The target was ParE, a plasmid stabilization system protein from Gammaproteobacteria, and the binder was a 118-residue nanobody.

Target sequence: MRLKFTHESFNDLVRLREFIAEKNPSAAEKYARKLMSTIQNLIINPELGKILDEKPDVRELVAGNYIVRYSLRGDIIYILKVWHGKEYR

Starting nanobody: EVQLVESGGGLVQPGGSLRLSCTASGMIYDNYEMGWYRQAPGNQRELAATILVFGLTRYADSVKGRFTISRDKNTVYLQMNSLKPEDTAVYYCHLELIVSRYSSSHYWGQGTQVTVSS

A model of the two together, with the target as the first chain:
Amino acid sequence: MRLKFTHESFNDLVRLREFIAEKNPSAAEKYARKLMSTIQNLIINPELGKILDEKPDVRELVAGNYIVRYSLRGDIIYILKVWHGKEYR
Amino acid sequence: EVQLVESGGGLVQPGGSLRLSCTASGMIYDNYEMGWYRQAPGNQRELAATILVFGLTRYADSVKGRFTISRDKNTVYLQMNSLKPEDTAVYYCHLELIVSRYSSSHYWGQGTQVTVSS
């Protein structure tokens, strides 16, 4: 399995890192590493995320405070969207 | 318009090293993957190495441990060590601009010859 990031998910990840870095630069790097490690784990465990009822070709994975939406197409894992949950802790 | 400018090919002896470079310009989005494909005479073009967004790398099995891909902004480098005669090919810089899971554009350099021969 190979990872690919769509234009939207790439911008999501850039925006999330910038938002956290504005408030706490060292936390931004830690969150980016942890989030990326979780996304990379999909290479080994591509079916880890829950299938969406309304979009059966789309899966969601909860990674701490983040939600990763992705799709499997052949040997490729497309990362579609990444966002922070609406509840802040 | 996306343009790819390659350099660094040549003739080396077995066991030698070469470094390829490719500079990209004209992209309208920042999320692009770059890499190197190679084509020997009579063969299909095949992946050698890619570098994904956020620094993730992927290599063909035949070059693992000998080739190293790296990226500095819009320039990608391929360090080729311990070269073998079977590495002889035209090496093409490749850029993939990924819009969605259904839409991407592929761009290719003009190719640079790498020849490994005694």

The site spanned ParE's N-terminal strand, the helix after it, a second helix, and neighboring strands and loops. Residues are numbered sequentially along each chain, not by an antibody scheme. All structures and binding changes were computed, not measured in the laboratory. Each mutant was compared with its parent, the best design up to that point.

## Mutant 1: Glu33Thr + Arg101Gly

In the Glu33Thr + Arg101Gly mutant, the predicted hold on ParE was about unchanged, and the parent was kept. In CDR3, Arg101 had formed a salt bridge with target Asp57 and packed against Tyr78 and Leu80, whereas glycine only grazed Thr6. CDR1 position 33 lost its marginal contacts. New backbone hydrogen bonds from binder Thr57 and Val99 to target Gln40 and His7 may have compensated.

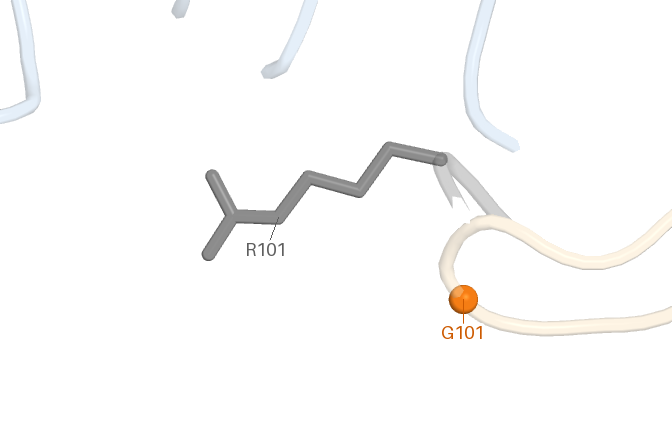
Arg101Gly, with the old binder laid onto the new pose, the old side chain gray and the new residue orange; target residues, blue elsewhere, are too distant to appear. Dashes in these pictures mark polar contacts in a single prediction; the description keeps to bonds found in a majority of the models.

## Mutant 2: Asn31Tyr

Asn31Tyr greatly weakened predicted affinity and was discarded. In CDR1, Asn31 had hydrogen-bonded to target His7 and the Phe5 backbone while packing against His7 and Phe10. The mutant could not be docked reliably, suggesting that an aromatic ring was too large for this polar niche.

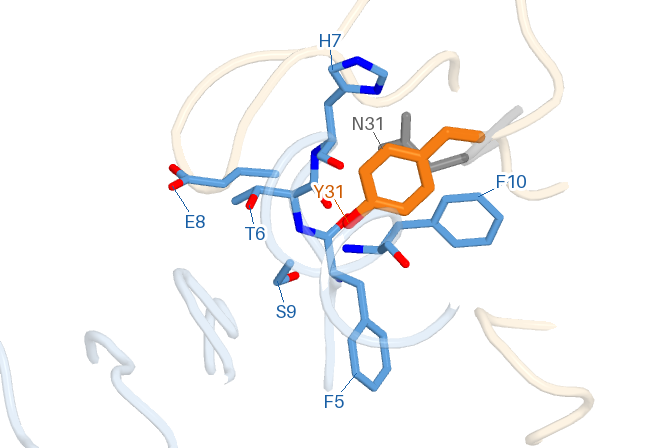
Asn31Tyr laid onto the parent's pose, beside target residues Phe5 to Phe10.

## Mutant 3: Leu56Ser + Arg101Ile

The effect of Leu56Ser + Arg101Ile was a far looser predicted hold, with no dependable binding pose. Serine removed a CDR2 leucine that had rested on target Phe5, Met36 and Gln40, and isoleucine could not pair with Asp57. Either loss might have been responsible, and both substitutions were dropped.

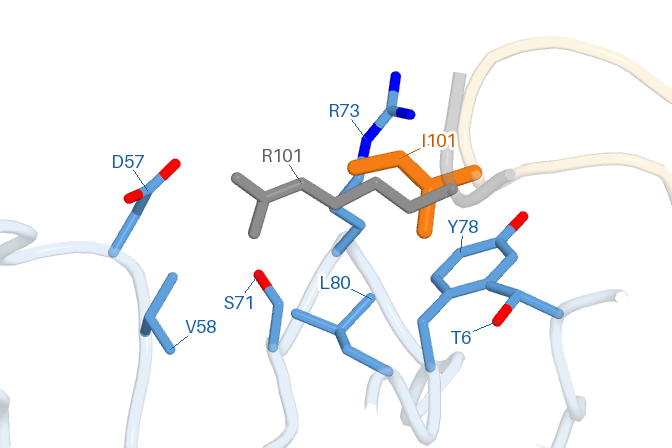
Arg101Ile among target residues including Asp57, Arg73, Tyr78 and Leu80.

## Mutant 4: Arg101Gln

Arg101Gln appeared favorable to predicted binding, and this mutant became the parent. Glutamine replaced the salt bridge to target Asp57 with a hydrogen bond and still packed against Tyr78 and Leu80. It added packing with Ser71 and Arg73 and a backbone hydrogen bond to Arg73. A neutral amide plausibly suited a patch bearing both charges better than arginine did.

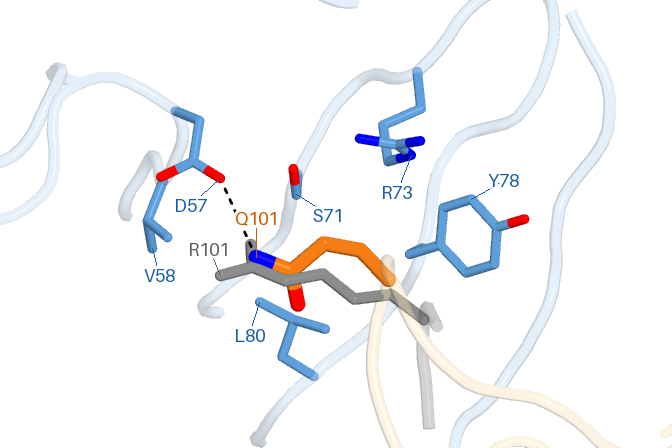
Arg101Gln with target Asp57, Val58, Ser71, Arg73, Tyr78 and Leu80.

## Mutant 5: Phe54Ile + Arg58Pro

With Phe54Ile + Arg58Pro, the modelled hold was much weaker, so the parent stood. In that parent, Phe54 of CDR2 lay against target Leu13, Arg17 and Ala32. The smaller isoleucine met Phe5 and Met36 instead, and binder Leu56 lost Phe5. Proline removed a like-charge approach to target Arg2, but also the packing there, and may have strained the backbone. The two effects could not be separated.

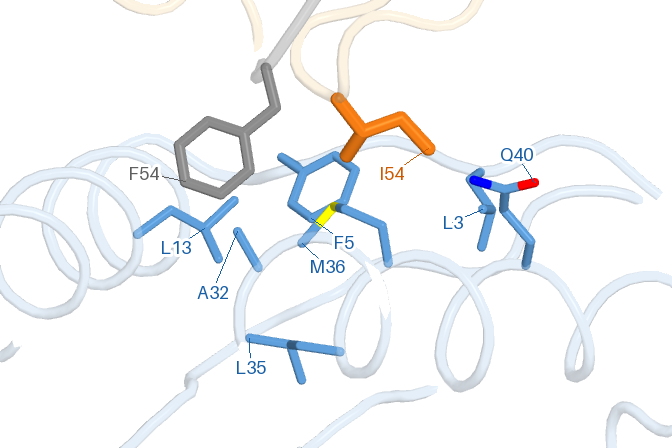
Phe54Ile among target residues including Phe5, Leu13, Ala32 and Met36.

## Mutant 6: Ser100Tyr

Ser100Tyr left predicted affinity roughly as it was and was not adopted. The CDR3 serine had only brushed target Thr6 and Tyr78, and tyrosine found no lasting partner. Elsewhere, binder Ile98 gained packing with target His7, while Leu52 lost its contact with target Phe5.

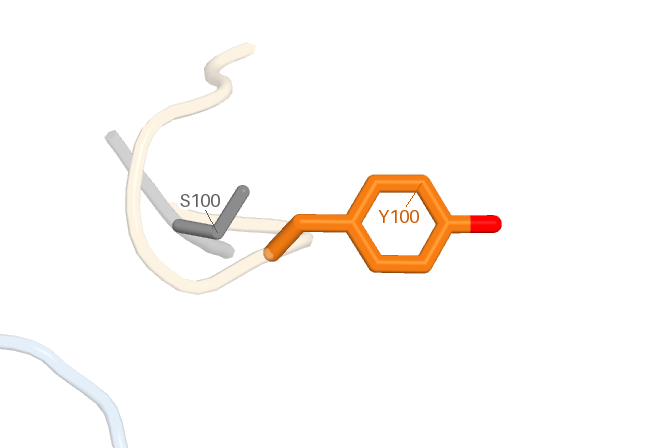
Ser100Tyr, with the old binder laid onto the new pose and no target residue near enough to draw.

## Mutant 7: Tyr29Leu

Tyr29Leu made the computed hold neither appreciably tighter nor looser, and the parent was retained. Leucine packed against target His7 much as tyrosine had, so this CDR1 position did not seem to need an aromatic ring.

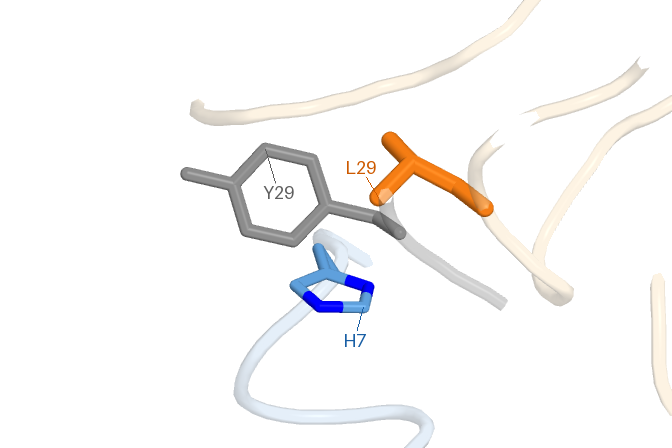
Tyr29Leu beside target His7.

## Mutant 8: Ile98Phe

Ile98Phe seemed highly unfavorable to predicted binding and was rejected. In CDR3, Ile98 had nestled among target Lys4, Phe5, Thr6 and Tyr78, with a backbone-to-backbone hydrogen bond to His7. The mutant gave no trustworthy pose, perhaps because the ring could not fit while that bond was maintained.

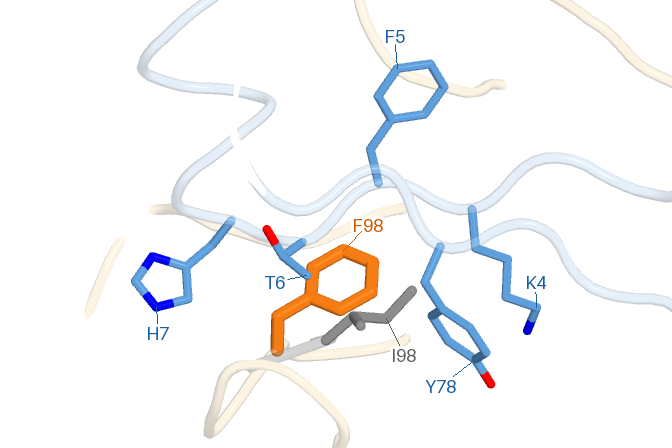
Ile98Phe laid onto the parent's pose, with target Lys4, Phe5, Thr6, His7 and Tyr78.

## Mutant 9: Ile98Asn

In the Ile98Asn mutant, the predicted hold was weaker, and isoleucine was kept. Asparagine hydrogen-bonded to target Lys4 and retained a backbone bond to His7, but the packing disappeared. A new salt bridge from binder Glu33 to Lys4 did not make up the difference. Together with the phenylalanine result, this suggested a need for a nonpolar side chain of moderate size.

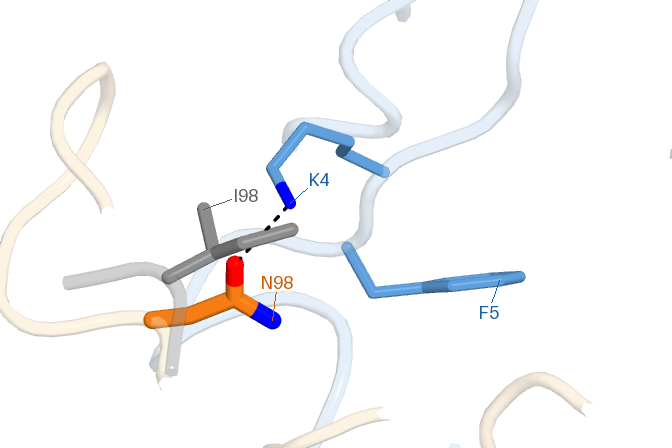
Ile98Asn, with the old binder laid onto the new pose, near target Lys4 and Phe5.

## Mutant 10: Leu56Pro

Leu56Pro lowered predicted affinity and was set aside. Leucine had covered target Phe5 and Met36, whereas proline scarcely reached Gln40. Binder Leu52 and Val53 also lost contact with Phe5. Hydrogen bonds gained by the other loops apparently could not repay this loss of hydrophobic packing by CDR2.

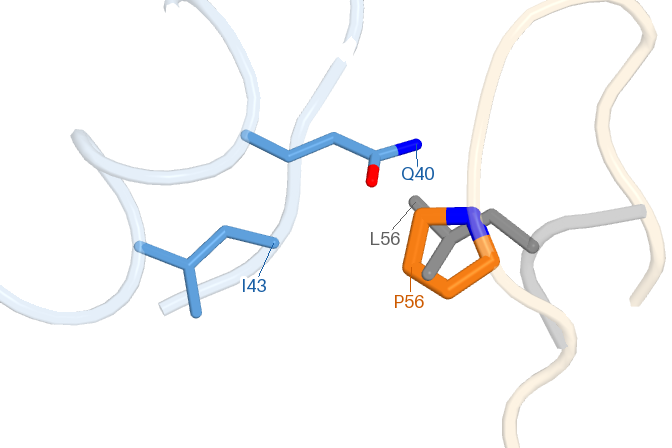
Leu56Pro, with the old binder laid onto the new pose, near target Gln40 and Ile43.

## Mutant 11: Glu33Asn

The result of Glu33Asn was a much looser predicted hold, and the parent remained. No reliable pose emerged, although Glu33 had made only glancing contact with target Lys4. The contacts did not explain this. Lost charge alone was also a doubtful explanation, since threonine had been tolerated here alongside Arg101Gly.

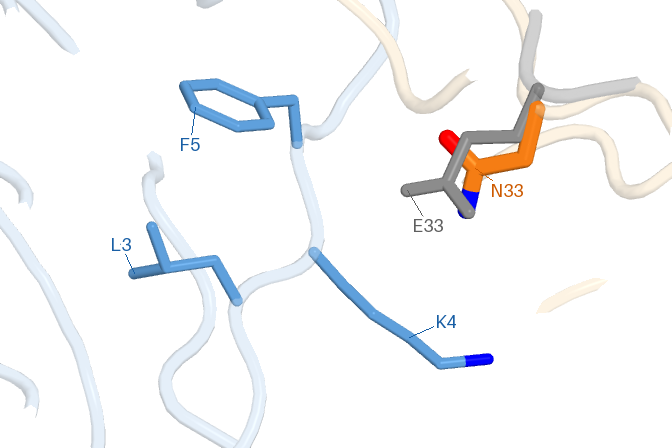
Glu33Asn laid onto the parent's pose, near target Leu3, Lys4 and Phe5.

## Mutant 12: Glu96Lys

Glu96Lys appeared strongly unfavorable to modelled binding and was discarded. In CDR3, Glu96 had formed a salt bridge with target Lys4. Reversing the charge presumably turned attraction into repulsion, and the mutant could not be placed on ParE with confidence.

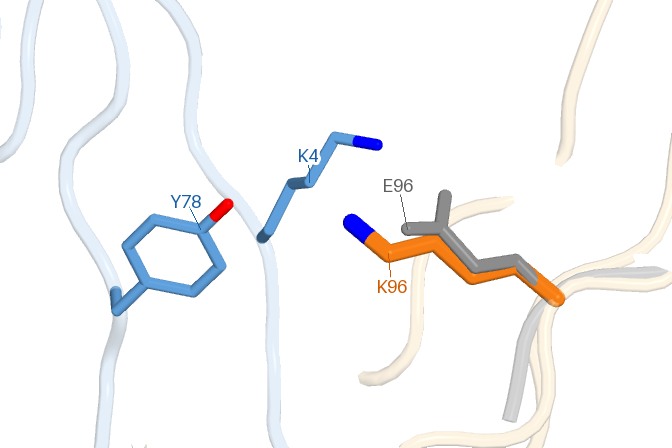
Glu96Lys laid onto the parent's pose, with target Lys4 and Tyr78.

## Mutant 13: Asn31Asp

In the Asn31Asp mutant, the predicted hold was stronger, making it the new parent. Asn31 had by now been packing against target His7 and Phe10 and hydrogen-bonding to Asn11. Aspartate kept these contacts and added packing with Asn11, though binder Leu56 lost target Phe5. The carboxylate probably provided a better hydrogen-bond acceptor without adding bulk.

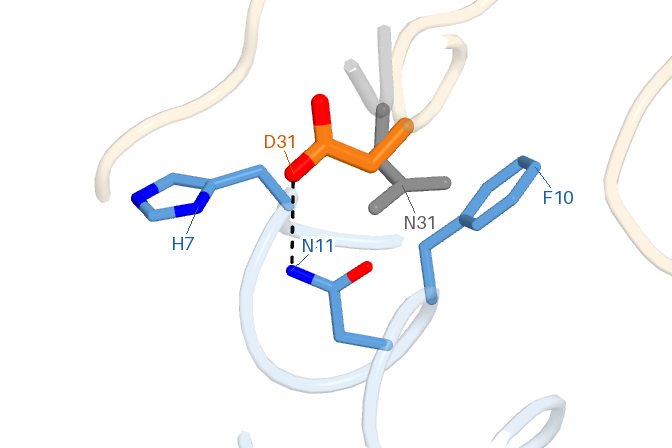
Asn31Asp with target His7, Phe10 and Asn11.

## Mutant 14: Tyr29Asn + Leu97Tyr

Tyr29Asn + Leu97Tyr improved predicted affinity, and both substitutions were carried forward. Position 29 had no steady target contact in either this mutant or its parent. In CDR3, Tyr97 preserved leucine's packing against target His7 and added a hydrogen bond, while binder Asp31 also gained one to His7. Better engagement of the histidine was a plausible cause, but neither substitution was tested alone.

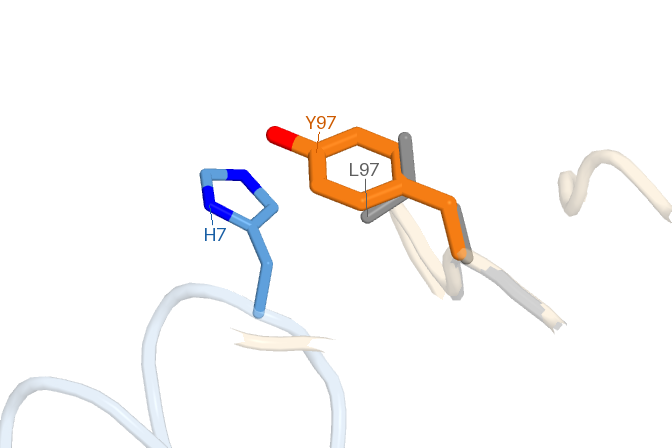
Leu97Tyr beside target His7.

## Mutant 15: Asp31Asn

The reversion Asp31Asn left the computed hold far looser, so aspartate stayed. Asparagine kept the hydrogen bond to target Asn11, but lost the one to His7 and the packing with Asn11. Binder Gln101 also lost its bond to target Asp57. Aspartate was thus preferred to asparagine in both backgrounds examined.

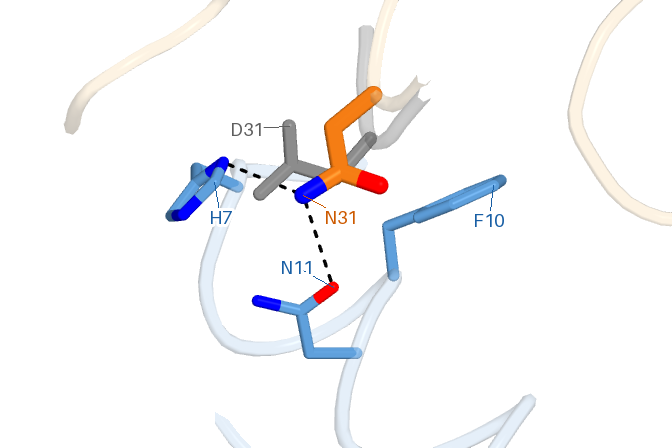
Asp31Asn with target His7, Phe10 and Asn11.

## Mutant 16: Ser100Tyr

Placed in the current parent, Ser100Tyr seemed very unfavorable to predicted binding and was rejected. It yielded no credible pose, which serine's faint contacts with target Thr6 and Tyr78 did not explain. The same substitution had been neutral earlier, so tolerance in one background did not guarantee it in another.

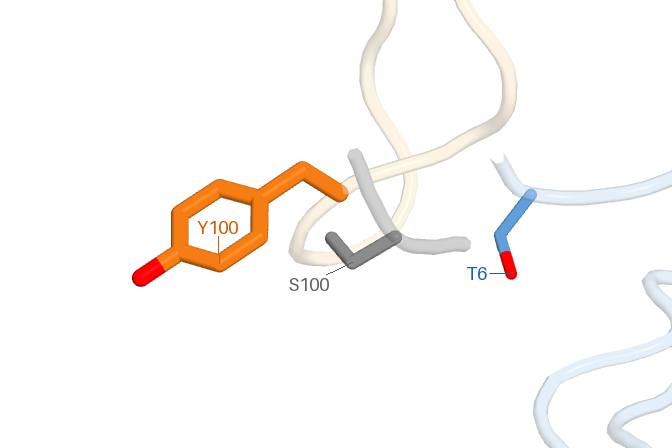
Ser100Tyr laid onto the parent's pose, near target Thr6.

## The resulting design

The best design was mutant 14, carrying Tyr29Asn + Asn31Asp + Leu97Tyr + Arg101Gln. Its interface was modelled with confidence, and its predicted binding was far better than that of the starting nanobody.

Final sequence: EVQLVESGGGLVQPGGSLRLSCTASGMINDDYEMGWYRQAPGNQRELAATILVFGLTRYADSVKGRFTISRDKNTVYLQMNSLKPEDTAVYYCHLEYIVSQYSSSHYWGQGTQVTVSS

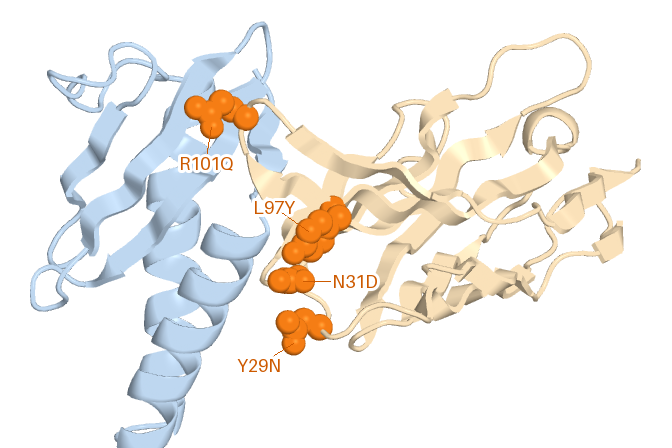
The final complex, with ParE pale blue, the nanobody pale orange and the substituted side chains as orange spheres.

The predictions favored compact, acidic Asp31 against target His7 and Asn11, with Tyr97 as a further partner for His7. They favored Glu96 opposite target Lys4, medium-sized aliphatic Ile98 along the N-terminal strand, and neutral, polar Gln101 between target Asp57 and Arg73. In CDR2, Leu52, Val53, Phe54 and Leu56 supplied hydrophobic cover for the surface around target Phe5, Phe10, Leu13 and Met36.

The predictions disfavored aromatic bulk at binder positions 31 and 98, asparagine at 33 or 98, positive charge at 96, and proline at 56. Smaller side chains at 54 and 56 also fared badly in double mutants. Position 29 was permissive, whereas tyrosine at 100 brought no gain and became a liability in the final background.